Biochemist: The target is a HIRAN domain protein from Streptococcus: MSIFNFWKPKQKPFECQPKKDDAFDDANLIYKTVTGIVGMKYRKKNARKALNLLELNDGETDDVELMREPTNPHDHLAIKVYLFGIFVGYIPRREMRELRRIIQKENIIIKATAMVGFPIDENEFDFALFIKIYSK

The starting minibinder is: QDEDEEEEEEEYKELVALFLAVYDAFNAREDKNSKKFRKVKRAALRKFFKYLRKFREEEDEEEELQ

This is the structural model for those sequences.
């Protein structure tokens, strides 16, 4: 049974989230999104180590760090992703333009959760990163 | 075409919002930590995320940029 047969939401998403009781300071939430990670194929050992640790943590972790890399010669707005302190890749550029602008703001708090990797093909997998940004 | 890209961007944003709503709803359940539910949660979110990827061109080019 596929999720889409089980989940056929016909309603507007906004009605499903009118009251935010899940985070301590939802009134300060200014942005939320979900993304994958790019560049993991260039550090496959790191990505597999992070995957193994994630499976040991029931497939989900809050041990996620996003780090700006202004010294990146190809992208001065690059954002590195660390899972369990392990560098696994970068935030995508094109789909994440808004995140890349918002993360530059002062006085913000970034909370992120990573969920277990998804097979893309026989040699690749992806993590889903759930990112919320709060104003201080 | 520009209109097709604009429709995809709007659809993508709606899918992201739905995905986040489902994720938050799963995390609000009393049985969120049960072994049975975690298996259902992972399977459901994997399918959502796989579907979401259809709306983006993904390239691992940041280390091979010329």
């Amino acid at each position: 049974m596929s999720i889409f047969n089980f989940w056929k939401p016909k309603q507007k998403p906004f009605e499903c989230q009118p009251k935010k009781d899940d985070a301590f300071d939802d009134a300060n939430l200014i942005y939320k999104t979900v993304t994958g990670i790019v560049g993991m194929k260039y550090r496959k050992k790191n990505a597999r180590k992070a995957l193994n640790l994630l499976e040991l943590n029931d497939g989900e972790t809050d041990d996620v760090e996003l780090m700006r890399e202004p010294t990146n010669p190809h992208d001065h707005l690059a954002i590195k992703v660390y899972l369990f302190g392990i560098f696994v890749g970068y935030i995508p550029r094109r789909e994440m333009r808004e995140l890349r602008r918002i993360i530059q703001k002062e006085n913000i708090i970034i909370k992120a959760t990573a969920m277990v990797g998804f097979p893309i093909d026989e040699n690749e997998f992806d993590f889903a990163l759930f990112i919320k940004i709060y104003s201080k | 075409q520009d209109e097709d890209e604009e429709e995809e961007e709007e659809e993508y944003k709606e899918l992201v919002a739905l995905f986040l709503a489902v994720y938050d709803a799963f995390n609000a359940r009393e049985d969120k930590n049960s072994k049975k539910f975690r298996k259902v949660k992972r399977a459901a979110l994997r399918k959502f995320f796989k579907y979401l990827r259809k709306f983006r061109e993904e390239e691992d080019e940041e280390e091979e940029l010329q």

Structural biologist: All structures and outcomes here come from computation, not experiment.

Biochemist: Take Y23F+D60A. Any predicted binding penalty?

Structural biologist: Yes, a penalty, so the start remains the incumbent. Y23, in the binder's first helix, hydrogen-bonds to target E60 and packs against F130. Phenylalanine keeps that packing and adds M115, but lacks the bonding hydroxyl. In the binder's tail loop, A60 loses target V38, and the pose shifts. Either change could be responsible.

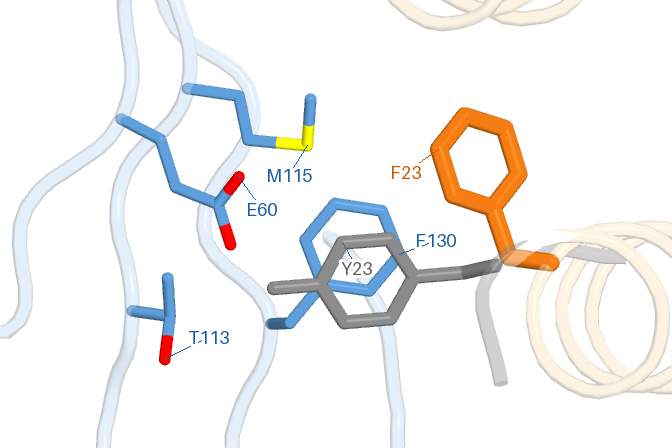
Y23F near target E60, M115 and F130, with the old side chain gray, the new one orange and target residues blue. In every panel, a dashed line is a polar contact in that particular model; the text goes by what most predictions agree on, which may be fewer bonds.

Biochemist: Might K41I+D60E be expected to bind more poorly?

Structural biologist: Yes, poorer binding is expected. Binder K41, in the second helix, forms a salt bridge with target E60, which isoleucine cannot do. That may matter, but the variant's placement is too uncertain to read new contacts.

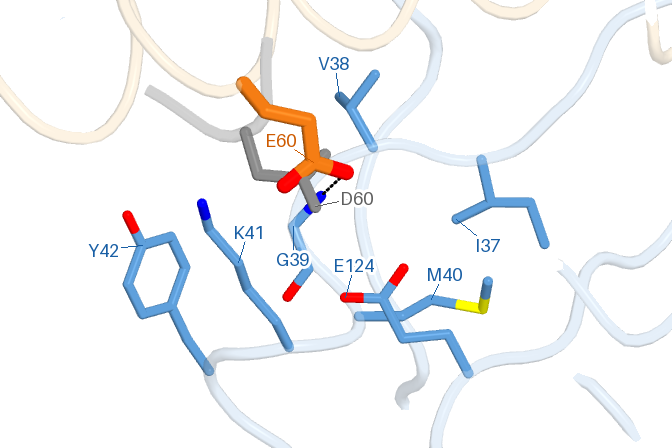
D60E near target V38, K41 and Y42.

Biochemist: Does R38Y+E58Q help or harm predicted binding?

Structural biologist: It harms it greatly. Binder R38, in the second helix, pairs with target D58, while binder E58 has no lasting contact. Removing a positive charge beside an acidic loop is the likelier cause, though no reliable pose emerges.

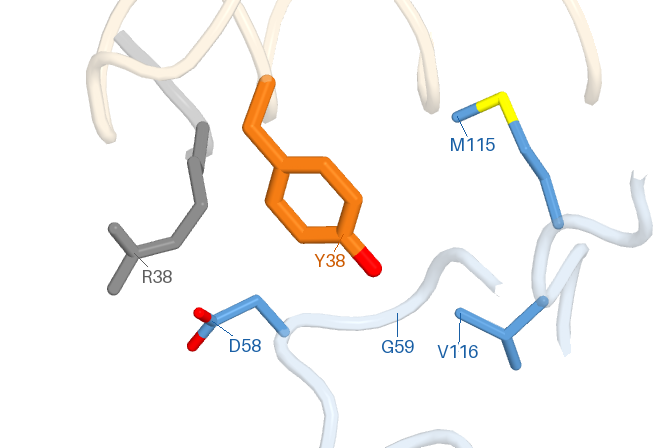
R38Y near target D58 and G59.

Biochemist: Predict the consequence of Y12R+K54L for target engagement.

Structural biologist: Probably stronger engagement, making this the incumbent. Y12, in the first helix, only grazes the target, whereas the long, flexible arginine lies against target E95 and hydrogen-bonds to its backbone. Position 54 makes no steady contact either way. The pose shifts, adding salt bridges from binder K13 and E57 to target E98 and R94. Arginine plausibly contributes, but isn't tested alone.

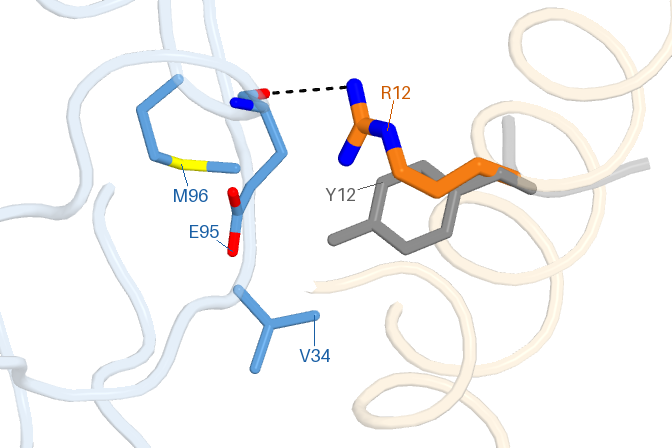
Y12R near target V34, E95 and M96.

Biochemist: Does L20G+L65F carry a predicted penalty?

Structural biologist: Yes, a large one. Binder L20, in the first helix, rests on the target strand at K32, T33 and V34. Glycine merely brushes K32 and tends to destabilize helices. In the tail, F65 trades target D75 and Y90 for Y42, and the pose moves. I suspect mainly the lost leucine packing.

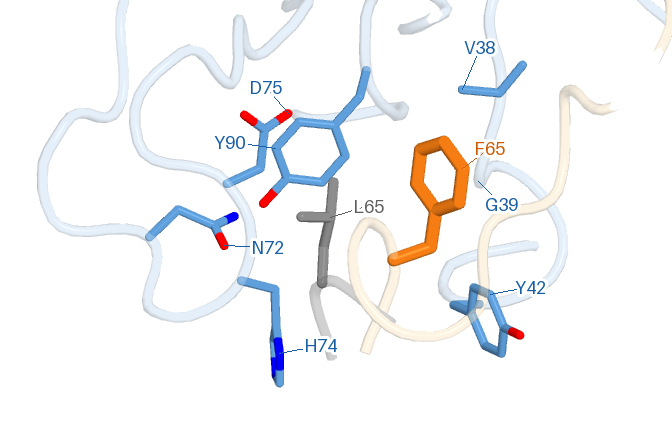
L65F near target Y42, D75 and Y90.

Biochemist: Should we expect D60E+E62D to bind more poorly?

Structural biologist: No; binding should be similar, and the incumbent stays. Both tail residues remain acidic. Binder position 60 loses its salt bridge to target K41, position 62 moves from target V38 to Y42, and binder Q66 gains backbone hydrogen bonds. The tail seems able to exchange contacts cheaply.

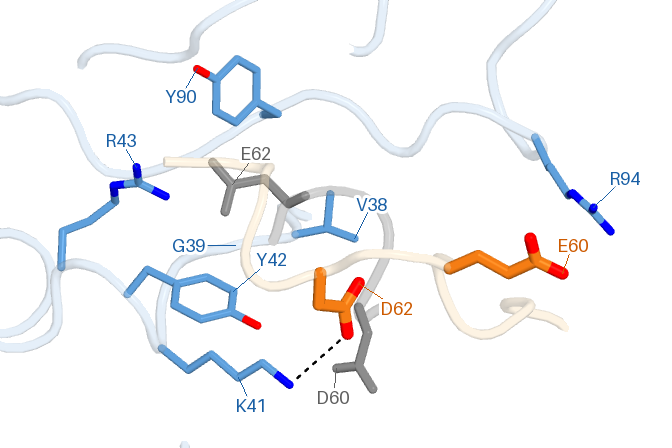
D60E+E62D near target V38, K41 and Y42.

Biochemist: Is Y23I+F49I predicted to help or harm?

Structural biologist: To harm, severely. Binder F49, in the second helix, spreads across target T35, G36, F118, D126, F127 and A128; isoleucine reaches only D126 and A128. Binder I23 retains target F130 but loses the bond to E60. That broad patch probably needs a ring, although two aromatics go at once.

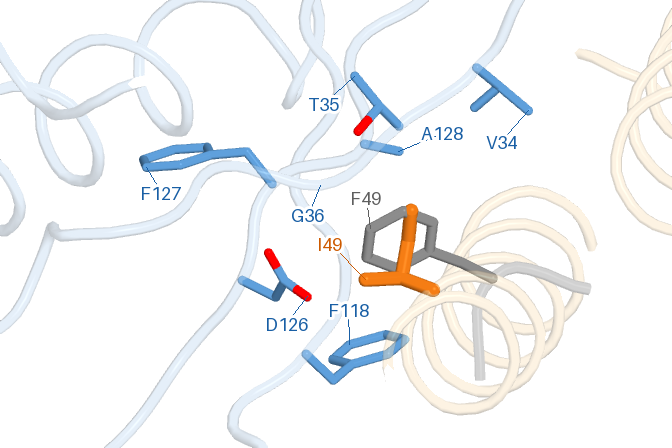
F49I near target G36, F118, D126 and A128.

Biochemist: What is the forecast for L45I+E57K?

Structural biologist: Probably stronger engagement, and it becomes the incumbent. In the second helix, L45 touches target M115, while isoleucine, branching nearer the backbone, also reaches F130. Binder K41 now meets M115 too. In the tail, K57 gives up the salt bridge to target R94, so better hydrophobic fit may outweigh that loss.

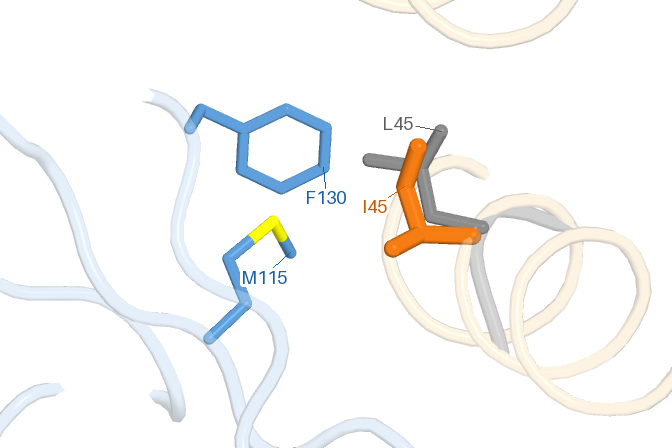
L45I near target M115 and F130, with the old binder laid onto the new pose.

Biochemist: Any computed penalty from F48N+D60E?

Structural biologist: Yes, a heavy one. Binder position 60 swaps target P92 and a hydrogen bond to R93's backbone for V38, and the pose shifts. Position 48, in the second helix, has no steady target contact before or after. Since D60E was tolerated alongside E62D, I suspect F48 supports the binder's own fold.

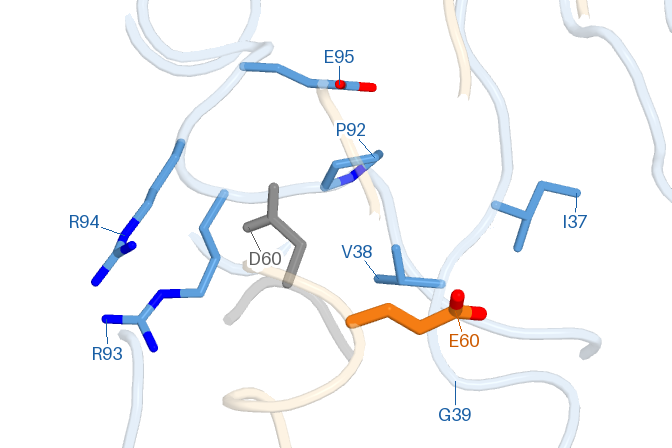
D60E near target V38, P92 and R93.

Biochemist: Might R56I+D60A be expected to weaken binding?

Structural biologist: No, it should be similar; we keep the incumbent. Binder R56, early in the tail, touches target E95 and pairs with D126, while isoleucine settles on P92. Binder A60 exchanges target P92 and R93 for V38. New nonpolar contacts may offset the lost polar ones.

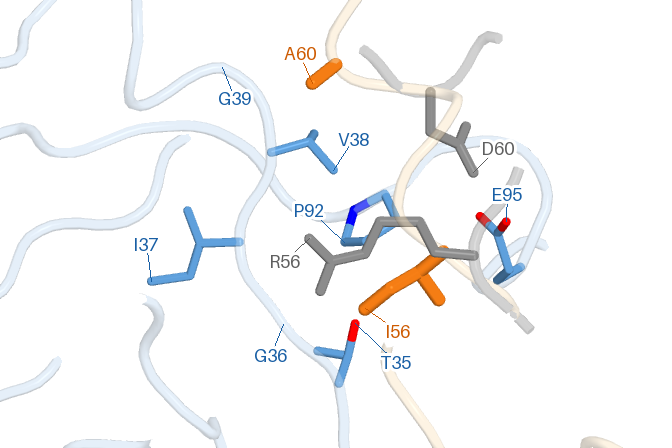
R56I+D60A near target V38, P92 and E95.

Biochemist: Tell me plainly whether R38Q+R42E should help or harm.

Structural biologist: Neither, really, in the predictions, so it isn't kept. Binder Q38 replaces the salt bridge to target D58 with a hydrogen bond to its backbone. One helical turn along, E42 leaves target E55 and V116 for M115. This revises my reading of R38Y: positive charge looks dispensable, and a flexible hydrogen-bond donor may suffice.

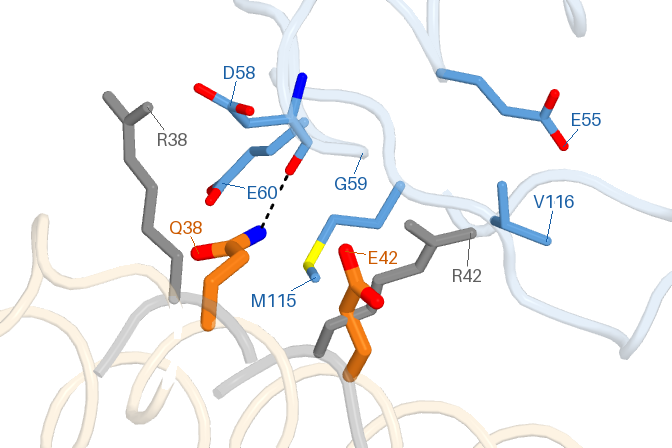
R38Q+R42E near target E55, D58 and M115.

Biochemist: Predict how F19L+R42F affects engagement.

Structural biologist: It probably strengthens it, giving a new incumbent. L19, in the first helix, keeps phenylalanine's contacts with target V34 and F130. Binder F42 gives up target E55 and V116 to lie against G59 and M115, and binder R38 now pairs with target E60. Rings pack well against methionine, which may explain the gain, though L19 could contribute.

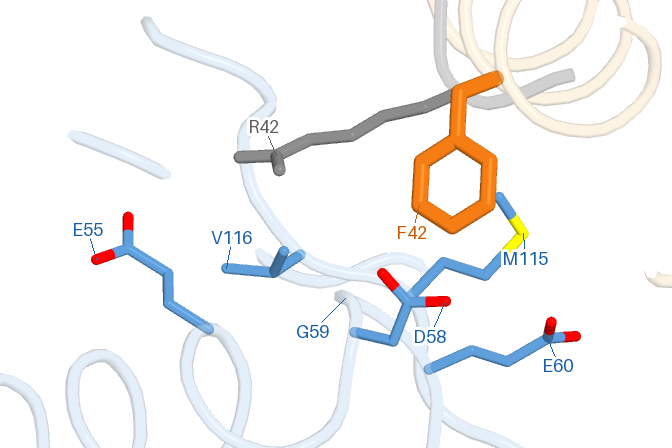
R42F near target E55, G59 and M115.

Biochemist: Is a penalty predicted for Y23F+E63R?

Structural biologist: None, and no bonus either, so the incumbent stands. Binder F23 loses the bond to target E60 but keeps M115 and F130 and adds T113. In the tail, E63 has no stable partner and R63 only skims target R93. The pose shifts, and the extra packing may compensate for the hydroxyl.

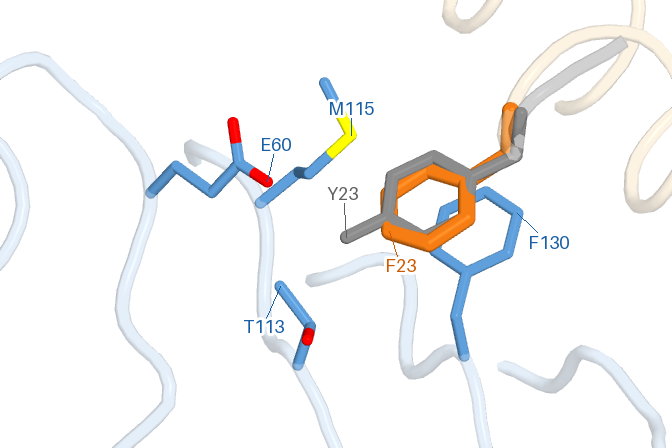
Y23F near target E60, T113, M115 and F130.

Biochemist: Would you expect poorer binding from Y23F+E59K?

Structural biologist: No, about the same, with no change of incumbent. F23 makes the same trade, and binder K59, in the tail, loses the salt bridge to target R94. Neither bond looks essential here. Why Y23F+D60A suffered earlier is unclear, though its background differed.

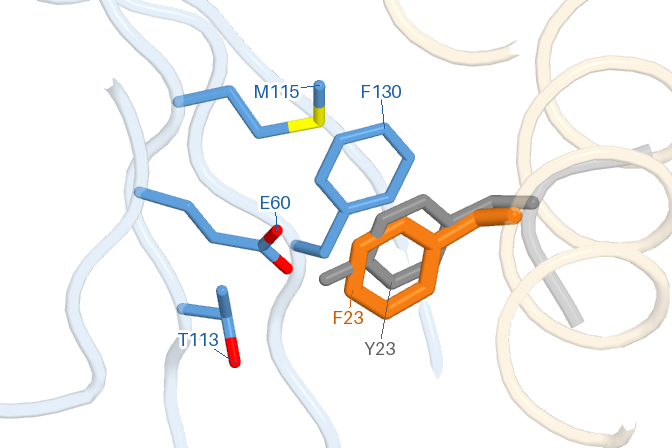
Y23F beside target E60, T113, M115 and F130.

Biochemist: Should F26H+A43Q help or harm?

Structural biologist: It harms predicted binding. Neither position, 26 in the first helix or 43 in the second, steadily touches the target before or after. Yet the pose shifts, binder L19 leaves target F130, and binder R56 loses V38 and E95. The more polar histidine may disturb packing between the helices.

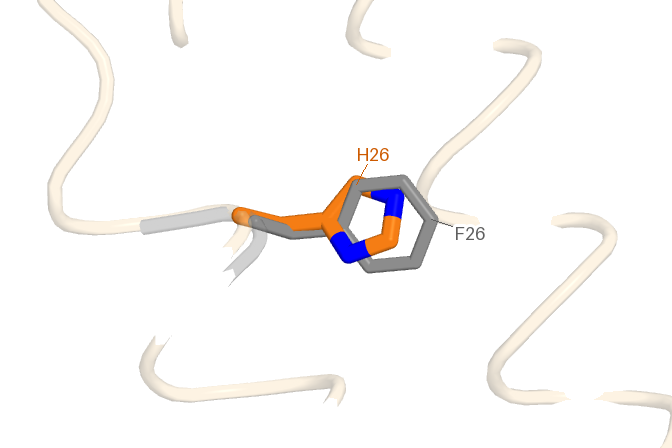
F26H, with no target residue close enough to draw.

Biochemist: What do you predict for A17P+F26H?

Structural biologist: Probably much weaker engagement. Contacts hardly explain it: neither position holds the target, and only binder E64's packing against target R93 disappears. Proline lacks the backbone hydrogen a helix needs, so it may distort the first helix, compounding any cost of H26.

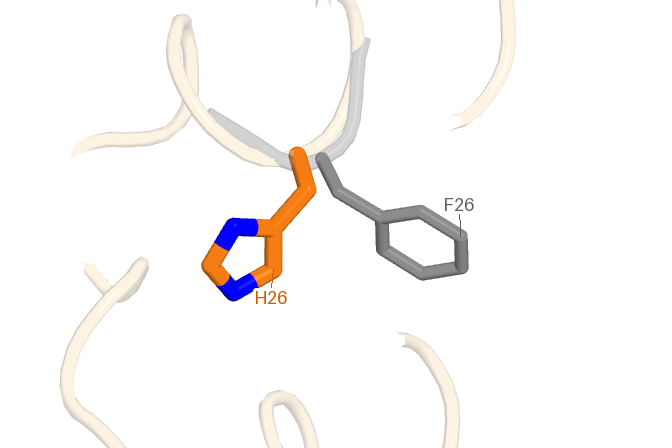
F26H, with no target residue within drawing range.

Biochemist: Any predicted penalty with Y23F+F26H?

Structural biologist: Yes, a large one, and no trustworthy pose from which to read contacts. F23 cannot make tyrosine's bond to target E60, but this incumbent tolerated that twice. Every variant containing F26H fares worse, which implicates it without isolating it.

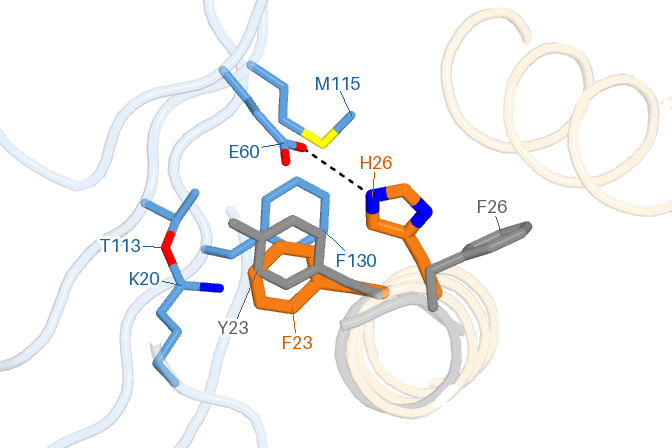
Y23F+F26H near target E60, M115 and F130.

Biochemist: Which design comes out best overall?

Structural biologist: The one carrying Y12R+K54L, L45I+E57K and F19L+R42F. It has a confidently modelled interface and is predicted to bind far better than the start.

Its sequence is: QDEDEEEEEEERKELVALLLAVYDAFNAREDKNSKKFRKVKFAAIRKFFKYLRLFRKEEDEEEELQ

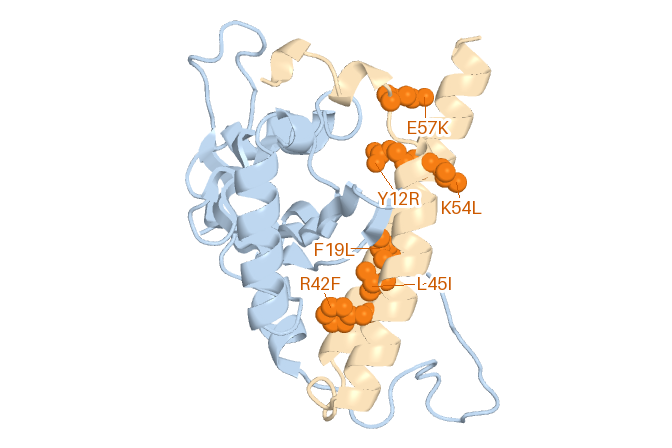
The final complex, with the target pale blue, the binder pale orange and side chains that differ from the start as orange spheres.

Biochemist: What does this target want from a binder?

Structural biologist: The predictions favor hydrophobic coverage of its strands around V34, M115, F118 and F130. On the binder, that means a broad aromatic at 49, leucines at 19 and 20, isoleucine at 45, phenylalanine at 42, and tyrosine or phenylalanine at 23.

Around that patch, they favor binder R12 reaching target E95, a flexible hydrogen-bond donor at 38 for target D58, and binder K41 facing target E60. The tail tolerates varied side chains, and its individual salt bridges seem expendable.

They disfavor shrinking binder L20 or F49, tyrosine at 38, proline within the first helix, and polar replacements for F26 or F48, which probably support the fold. Because all changes came in pairs, each single-position preference remains an inference.